Engineer: The target is a dienelactone hydrolase domain-containing protein from Actinomycetes, and the binder is a 75-residue minibinder.

Target sequence: MTTVTTRTVTYPADGLTMVGHLALPAGDGRRPAVLIGPEGPGLNDFQRRRADALAELGYVALAFDLHGGRWFTDPEEMLARVTPLLADPDRMREIGHAALDVVRAEPRTDPARMAAIGYGTGGAIALELGRDGTDLRAIGTVNALTTGRPGEAARIRCPVWAGVGSEDPIMPPAQRDAFAAEMQAAGVDWRLVVYGGALHAFHHPPVDQNVVPGVGHHPKHARRAWQDIVALLTECLPVTE

Starting binder: GLKLLSLETIDKIFKTQNKYVAGDLMRWAYISVGEQYKDGLIDDDEFKEANDHAVEMYKLFLKYKDKFIQEFLDQ

Predicted starting complex, target first:
Amino acid sequence: MTTVTTRTVTYPADGLTMVGHLALPAGDGRRPAVLIGPEGPGLNDFQRRRADALAELGYVALAFDLHGGRWFTDPEEMLARVTPLLADPDRMREIGHAALDVVRAEPRTDPARMAAIGYGTGGAIALELGRDGTDLRAIGTVNALTTGRPGEAARIRCPVWAGVGSEDPIMPPAQRDAFAAEMQAAGVDWRLVVYGGALHAFHHPPVDQNVVPGVGHHPKHARRAWQDIVALLTECLPVTE
Amino acid sequence: GLKLLSLETIDKIFKTQNKYVAGDLMRWAYISVGEQYKDGLIDDDEFKEANDHAVEMYKLFLKYKDKFIQEFLDQ
Repeated sequence: MTTVTTRTVTYPADGLTMVGHLALPAGDGRRPAVLIGPEGPGLNDFQRRRADALAELGYVALAFDLHGGRWFTDPEEMLARVTPLLADPDRMREIGHAALDVVRAEPRTDPARMAAIGYGTGGAIALELGRDGTDLRAIGTVNALTTGRPGEAARIRCPVWAGVGSEDPIMPPAQRDAFAAEMQAAGVDWRLVVYGGALHAFHHPPVDQNVVPGVGHHPKHARRAWQDIVALLTECLPVTE
Repeated sequence: GLKLLSLETIDKIFKTQNKYVAGDLMRWAYISVGEQYKDGLIDDDEFKEANDHAVEMYKLFLKYKDKFIQEFLDQ
């Protein structure tokens, strides 16, 4: 008996044909839905497996794409794609909204009950959907403590959960303070969880045991961060109406 | 084959770009290099070269760490 179905979906965004991964829960009827944003290098099997896991929990889940179906072996090509994107909230919002439109059009989605989560750049996109005033029930990020344009965080209508490693060289304490100050000034229902000893990308297992300084999997905290994201979704976006 | 940015190019990127760009390059080295090796697109010698390069890239990141912190303090 198959409990989850998956398919590749294509949709236009940012002048590209995006290639996302849609996971549908078993049974019938409308379900709450979750958007999952990938890391800057692009959509990979990590986010696809997260979408599958949420579908096993009863959610419609879309792991969305950034790069027109590409993942990059050439770092110069990757940077040419991501550098201007990271500087442009309006393009990030276009990408996020195009993915939300795919989820809204899915017959198994309850369009009144959607959330966005993401990792790195995909987390920044989830936050920008919130700062754009999108009707989301929850936002969850890992390794994405980006701040927004002045005043726009006040448009966030839902709880925001953000996870970061204490030893993450990309997200130093000053970044954590800046994120918290923005959220607090805007009156957002926010939480920031700092995982002691964890580095950048602590949530992502190494591929073929690859090791890079400043970046690394923390198995215990990766599990805890996932449990914390699931707890956020259970609270804000329960599968049972 | 393996494609790497020269250390001179990385130095210029870290000098002129924000830390999220640096973070995505470090993630590329962590994820994409691993995937290339797993998929047989690079061999053992290329994989070692990429890992040695990542060590040098991180040393360059540390050279600019205070600049990255100052970027938020100046906002």

Where do they meet?

Analyst: At a site of loops and neighbouring helices, which the binder covers mainly with its second and third helices. All structures and outcomes here are computed predictions, unverified by measurement.

Engineer: Can the D39A variant out-bind the starting design?

Analyst: No, it is predicted to tie, so the start stays. Neither aspartate nor alanine at this helix 2 position keeps steady contact with the target.

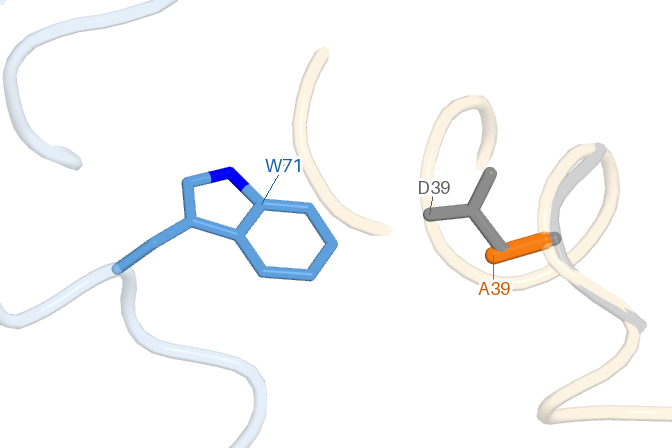
D39A near target Trp71, with the old side chain gray, the new one orange and target residues blue. Here and below, any dashes link polar atoms that lie close in one sampled model; the description keeps to bonds found in a majority of the models.

Engineer: How would R27D change the interaction?

Analyst: It would strengthen it, as modelled, and becomes the best design so far. Binder Arg27, on helix 2, forms a salt bridge with target Glu39 and hydrogen-bonds to the Asn143 backbone. Aspartate gives up both, but still touches target Glu39 and Pro41 and bonds to His200. A shorter side chain may fit better, though the contacts alone don't explain the gain.

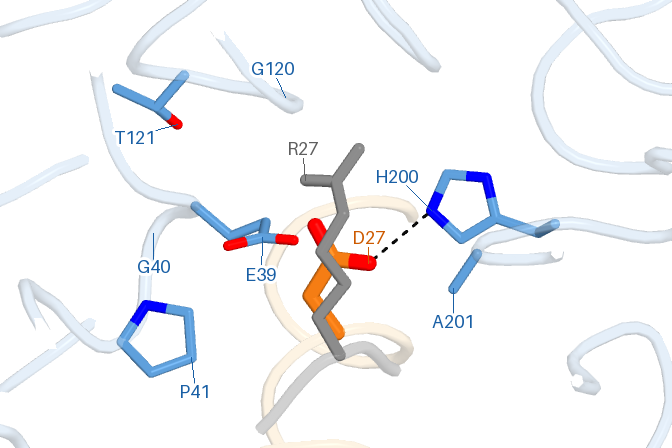
R27D among target Glu39, Pro41 and His200.

Engineer: Will A54G let the binder engage the target more strongly?

Analyst: No, about as strongly in the prediction, so alanine stays. It rests against target Val212 from helix 3, while glycine only grazes Val212 and Pro213. The methyl group seems to contribute little.

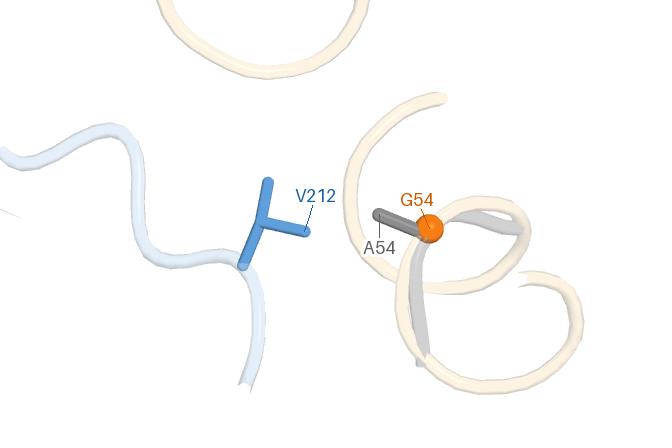
A54G beside target Val212.

Engineer: Can G23A/Y30F out-bind the best design so far?

Analyst: No, a tie is expected, and neither is kept. Binder position 23 hardly reaches the target either way. Lacking the hydroxyl, binder Phe30 loses tyrosine's hydrogen bonds to the target backbone at His204 and His217, along with some packing, but still meets Ala201, Val215 and Gly216. The ring may be the more important part.

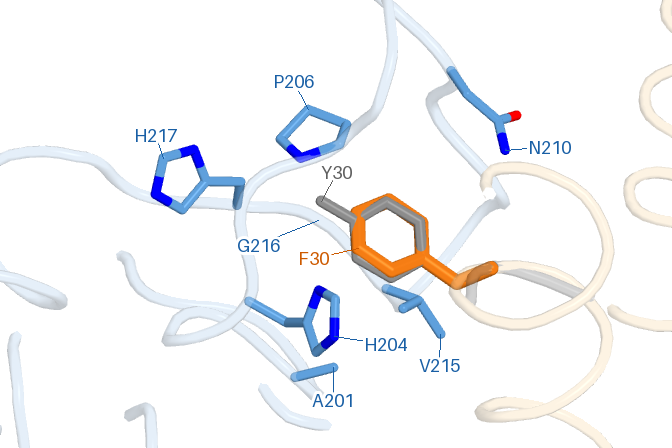
Y30F with target Ala201, His204, Val215 and His217.

Engineer: What would L73F do to the interaction?

Analyst: It likely wouldn't change predicted binding, so leucine stays. The ring on helix 3 settles against target Ala174, which leucine only brushes, but that contact apparently adds little.

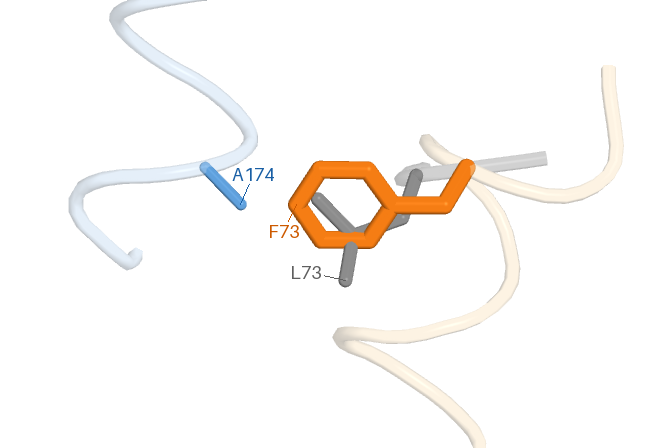
L73F beside target Ala174.

Engineer: Will K19R/W28K give a stronger hold?

Analyst: No, a far weaker one is predicted, and both are dropped. Binder Arg19 keeps lysine's hydrogen bonds to target Ile170 and Gln175. Binder Lys28, like tryptophan, meets target Thr73, Pro75 and Met78. A thin, charged chain may replace a broad ring poorly against proline and methionine, but this trial doesn't separate the substitutions.

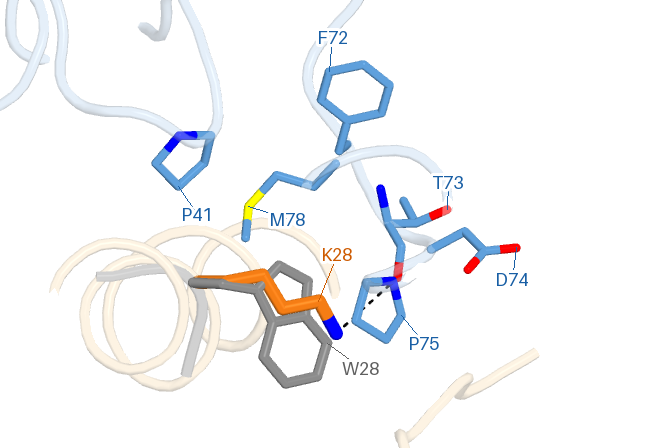
W28K with target Thr73, Pro75 and Met78.

Engineer: Can K19I/F47T out-bind the best design so far?

Analyst: Yes, it is predicted to, and both join R27D. Binder Ile19 trades lysine's hydrogen bonds for nonpolar contact with target Ile170 and Pro172. On helix 3, binder Thr47 gives up phenylalanine's contact with target Asn210, which binder Val33 now touches. Either substitution could be responsible.

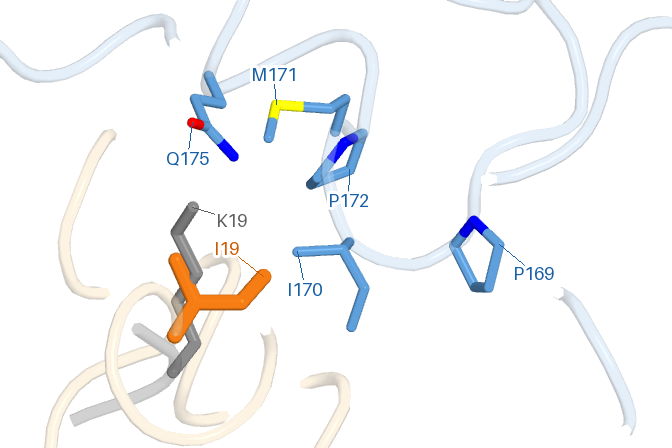
K19I near target Ile170, Pro172 and Gln175.

Engineer: How would L4M/Y20Q affect the interaction?

Analyst: No change is expected, so neither is carried forward. Binder position 4, in a loop, only skims target Pro75 either way. Binder Gln20 lies against target Leu86 where tyrosine meets Thr146, perhaps an even exchange.

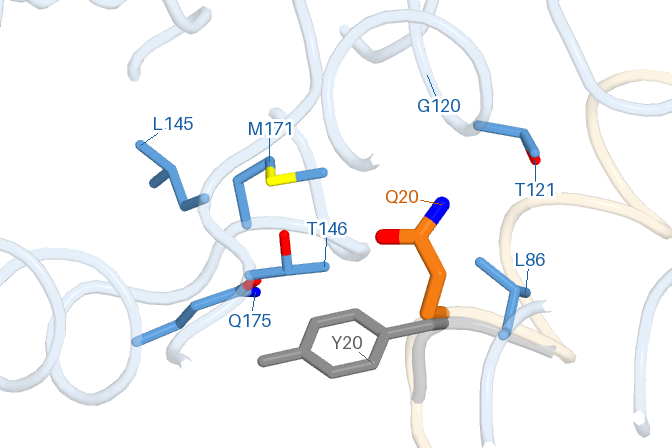
Y20Q with target Leu86, Thr146 and Gln175.

Engineer: Will I19L/I31V make the binder engage more strongly?

Analyst: No, about as strongly, as computed, and both isoleucines stay. Binder Leu19 covers the same target Ile170 and Pro172, suggesting that either aliphatic shape suits that patch. The shorter binder Val31 keeps target His204 but loses Glu39.

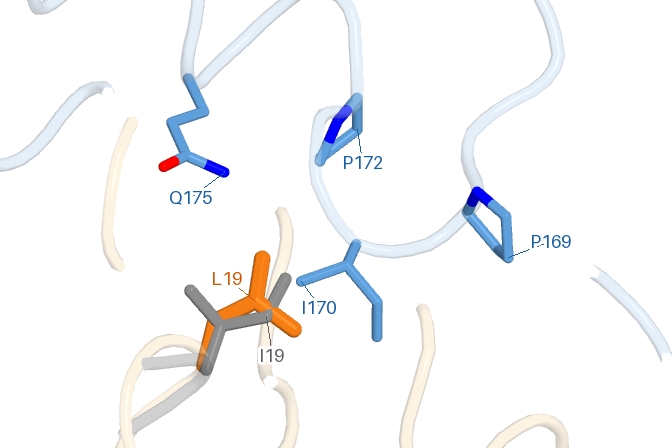
I19L beside target Ile170 and Pro172.

Engineer: Can Y20A/W28F beat the best design so far?

Analyst: No, it ties in the prediction and is set aside. Binder Ala20 loses target Thr146. Binder Phe28 loses the hydrogen bond to the target's Thr73 backbone, yet lies against Thr73, Asp74, Pro75 and Met78. Considered alongside the lysine variant, this suggests that an aromatic face matters more than that bond.

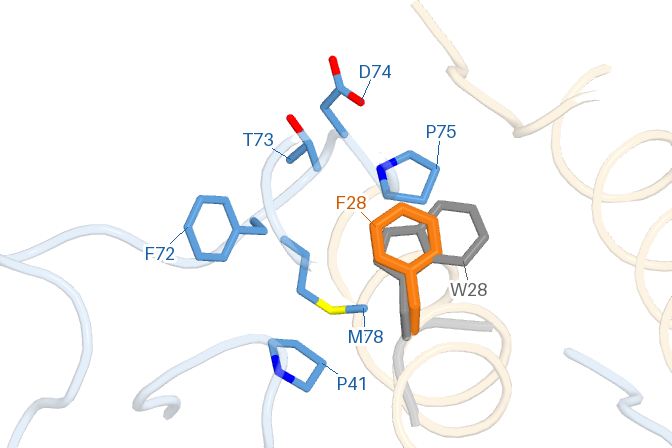
W28F with target Thr73, Asp74, Pro75 and Met78.

Engineer: How would L25A/D27S change the interaction?

Analyst: It is predicted to weaken it, so neither is kept. Binder Ala25 still touches target Leu79, with a smaller nonpolar surface. Binder Ser27 keeps target Pro41 and His200 but loses Glu39. Binder Trp28 and Gln36 also lose their hydrogen bonds to the target's Thr73 backbone. The cost could come from either substitution.

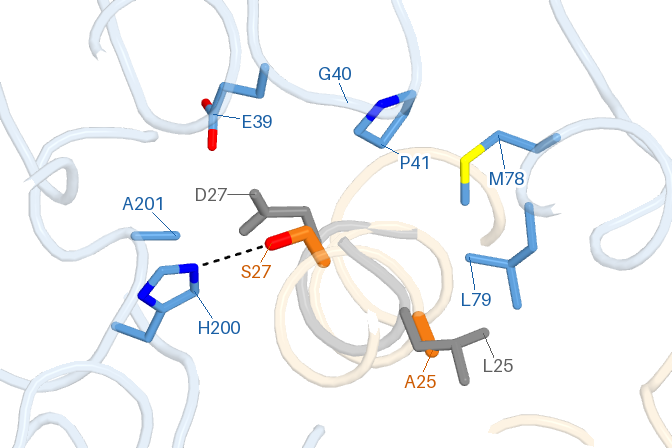
L25A and D27S with target Glu39, Pro41, Leu79 and His200.

Engineer: Will E35K tighten the binder's hold?

Analyst: No, modelled binding is about the same, and glutamate stays. Both side chains lean on target Trp71 from helix 2, so the sign of the charge seems unimportant here.

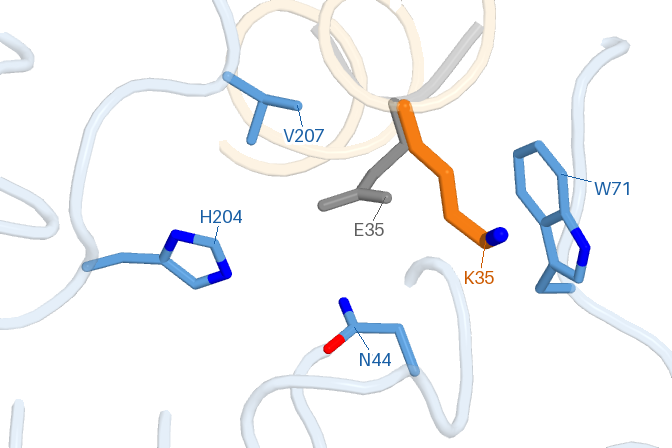
E35K near target Trp71 and Val207.

Engineer: Can F72I out-bind the best design so far?

Analyst: No, the computed result is a tie, so it isn't adopted here. On helix 3, isoleucine keeps target Ala174 and Gln175 and exchanges Ala178 for Pro172. Binder Tyr20 and Gln75 gain hydrogen bonds to the target, without evident benefit.

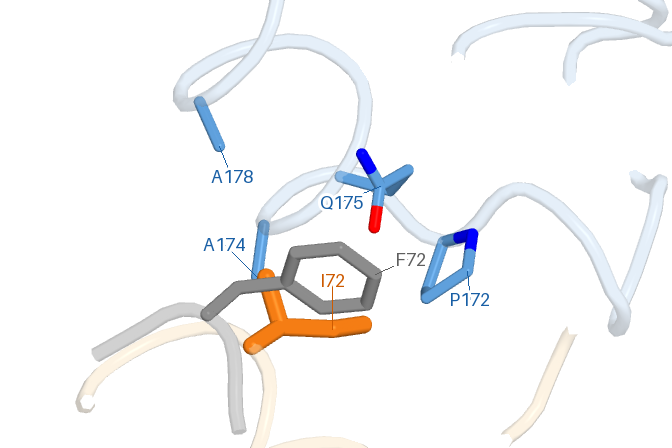
F72I with target Pro172, Ala174, Gln175 and Ala178.

Engineer: What would L4R/S32Y do?

Analyst: It would greatly weaken predicted binding, and both are dropped. Binder Arg4 remains at the fringe of target Pro75. Binder Tyr32 loses serine's hydrogen bond to the target's Phe72 backbone and lies against Trp71 and Thr73. Nearby, binder Ala29 loses target Val212, and binder Tyr30 its bond to target His204. The bulky ring may displace helix 2, though arginine's effect isn't isolated.

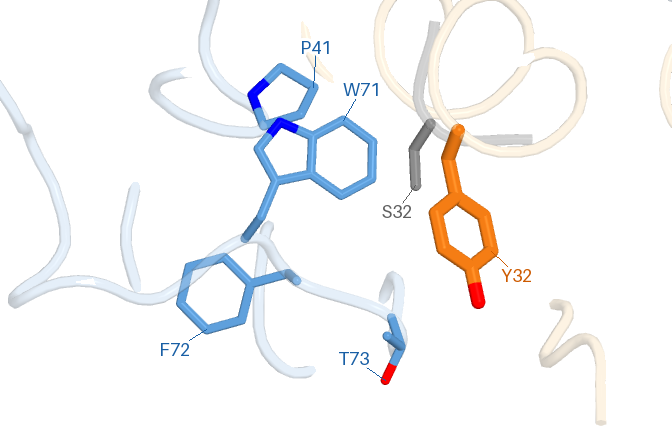
S32Y beside target Trp71, Phe72 and Thr73.

Engineer: Will L5M/Q17M let the binder engage more strongly?

Analyst: No, about as strongly by prediction, so neither stays. Binder Met5 adds target Leu79 to its contacts with Pro75 and Glu76, and binder Met17 settles onto target Thr83. Extra contact from these loop positions seems to bring little.

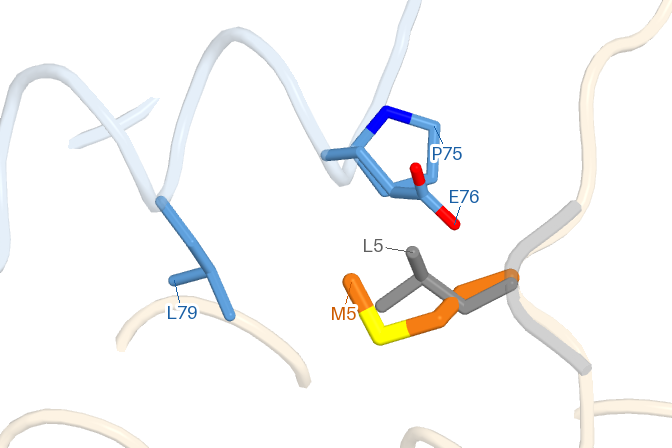
L5M with target Pro75, Glu76 and Leu79.

Engineer: Can D24L/F72I out-bind the best design so far?

Analyst: Yes, it is expected to, and both are kept. On helix 2, binder Asp24 touches target Val82 and hydrogen-bonds to Thr121. Leucine gives up that bond and nestles among target Leu79, Val82 and Leu86. Binder Ile72 repeats its earlier contacts. Since F72I alone ties, D24L probably supplies the gain, by replacing a charge beside a hydrophobic patch.

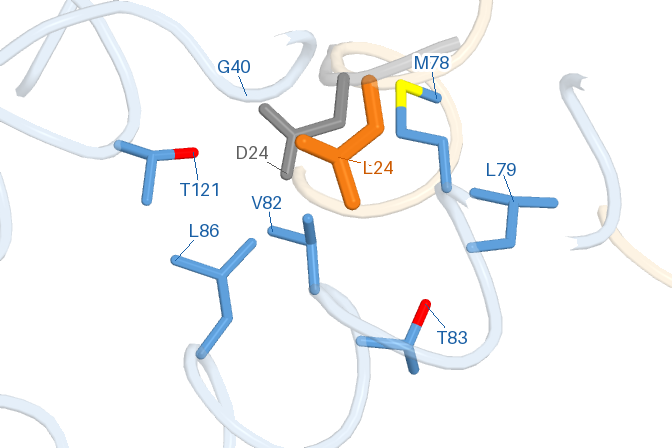
D24L among target Leu79, Val82, Leu86 and Thr121.

Engineer: Which design ranks best overall?

Analyst: The one carrying K19I/D24L/R27D/F47T/F72I. It is predicted to bind far better than the start, with a confidently modelled interface.

Final binder: GLKLLSLETIDKIFKTQNIYVAGLLMDWAYISVGEQYKDGLIDDDETKEANDHAVEMYKLFLKYKDKFIQEILDQ

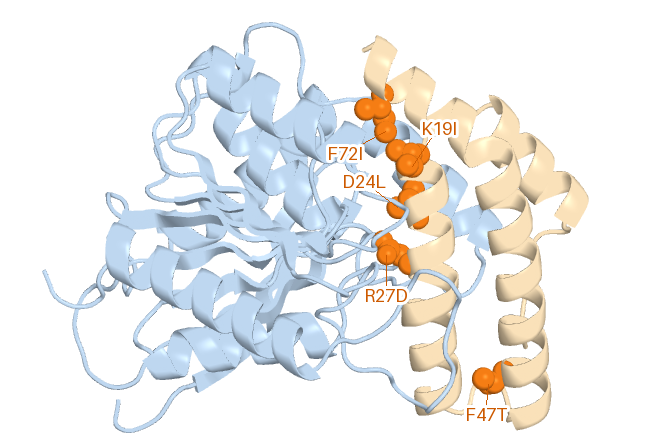
The final complex, with the target pale blue, the binder pale orange and side chains that differ from the start as orange spheres.

Engineer: What does this target want from a binder?

Analyst: The predictions favor an interface carried by helix 2. The best-supported choices are leucine at binder position 24, against target Leu79, Val82 and Leu86, and aspartate over arginine at binder position 27, by target His200. Paired trials suggest an aliphatic residue at binder position 19, aromatic rings at 28 and 30, and a small hydrogen-bonding residue at 32. Helix 3 adds packing around target Pro172 and Val212 and tolerates several substitutions.

They disfavor lysine at binder position 28, tyrosine at 32, and shrinking 25 and 27 together, although each warning rests on a double substitution. Extra contacts at the edges bring no predicted gain, and a salt bridge or hydrogen bond can be worth giving up for a side chain that better suits its surroundings.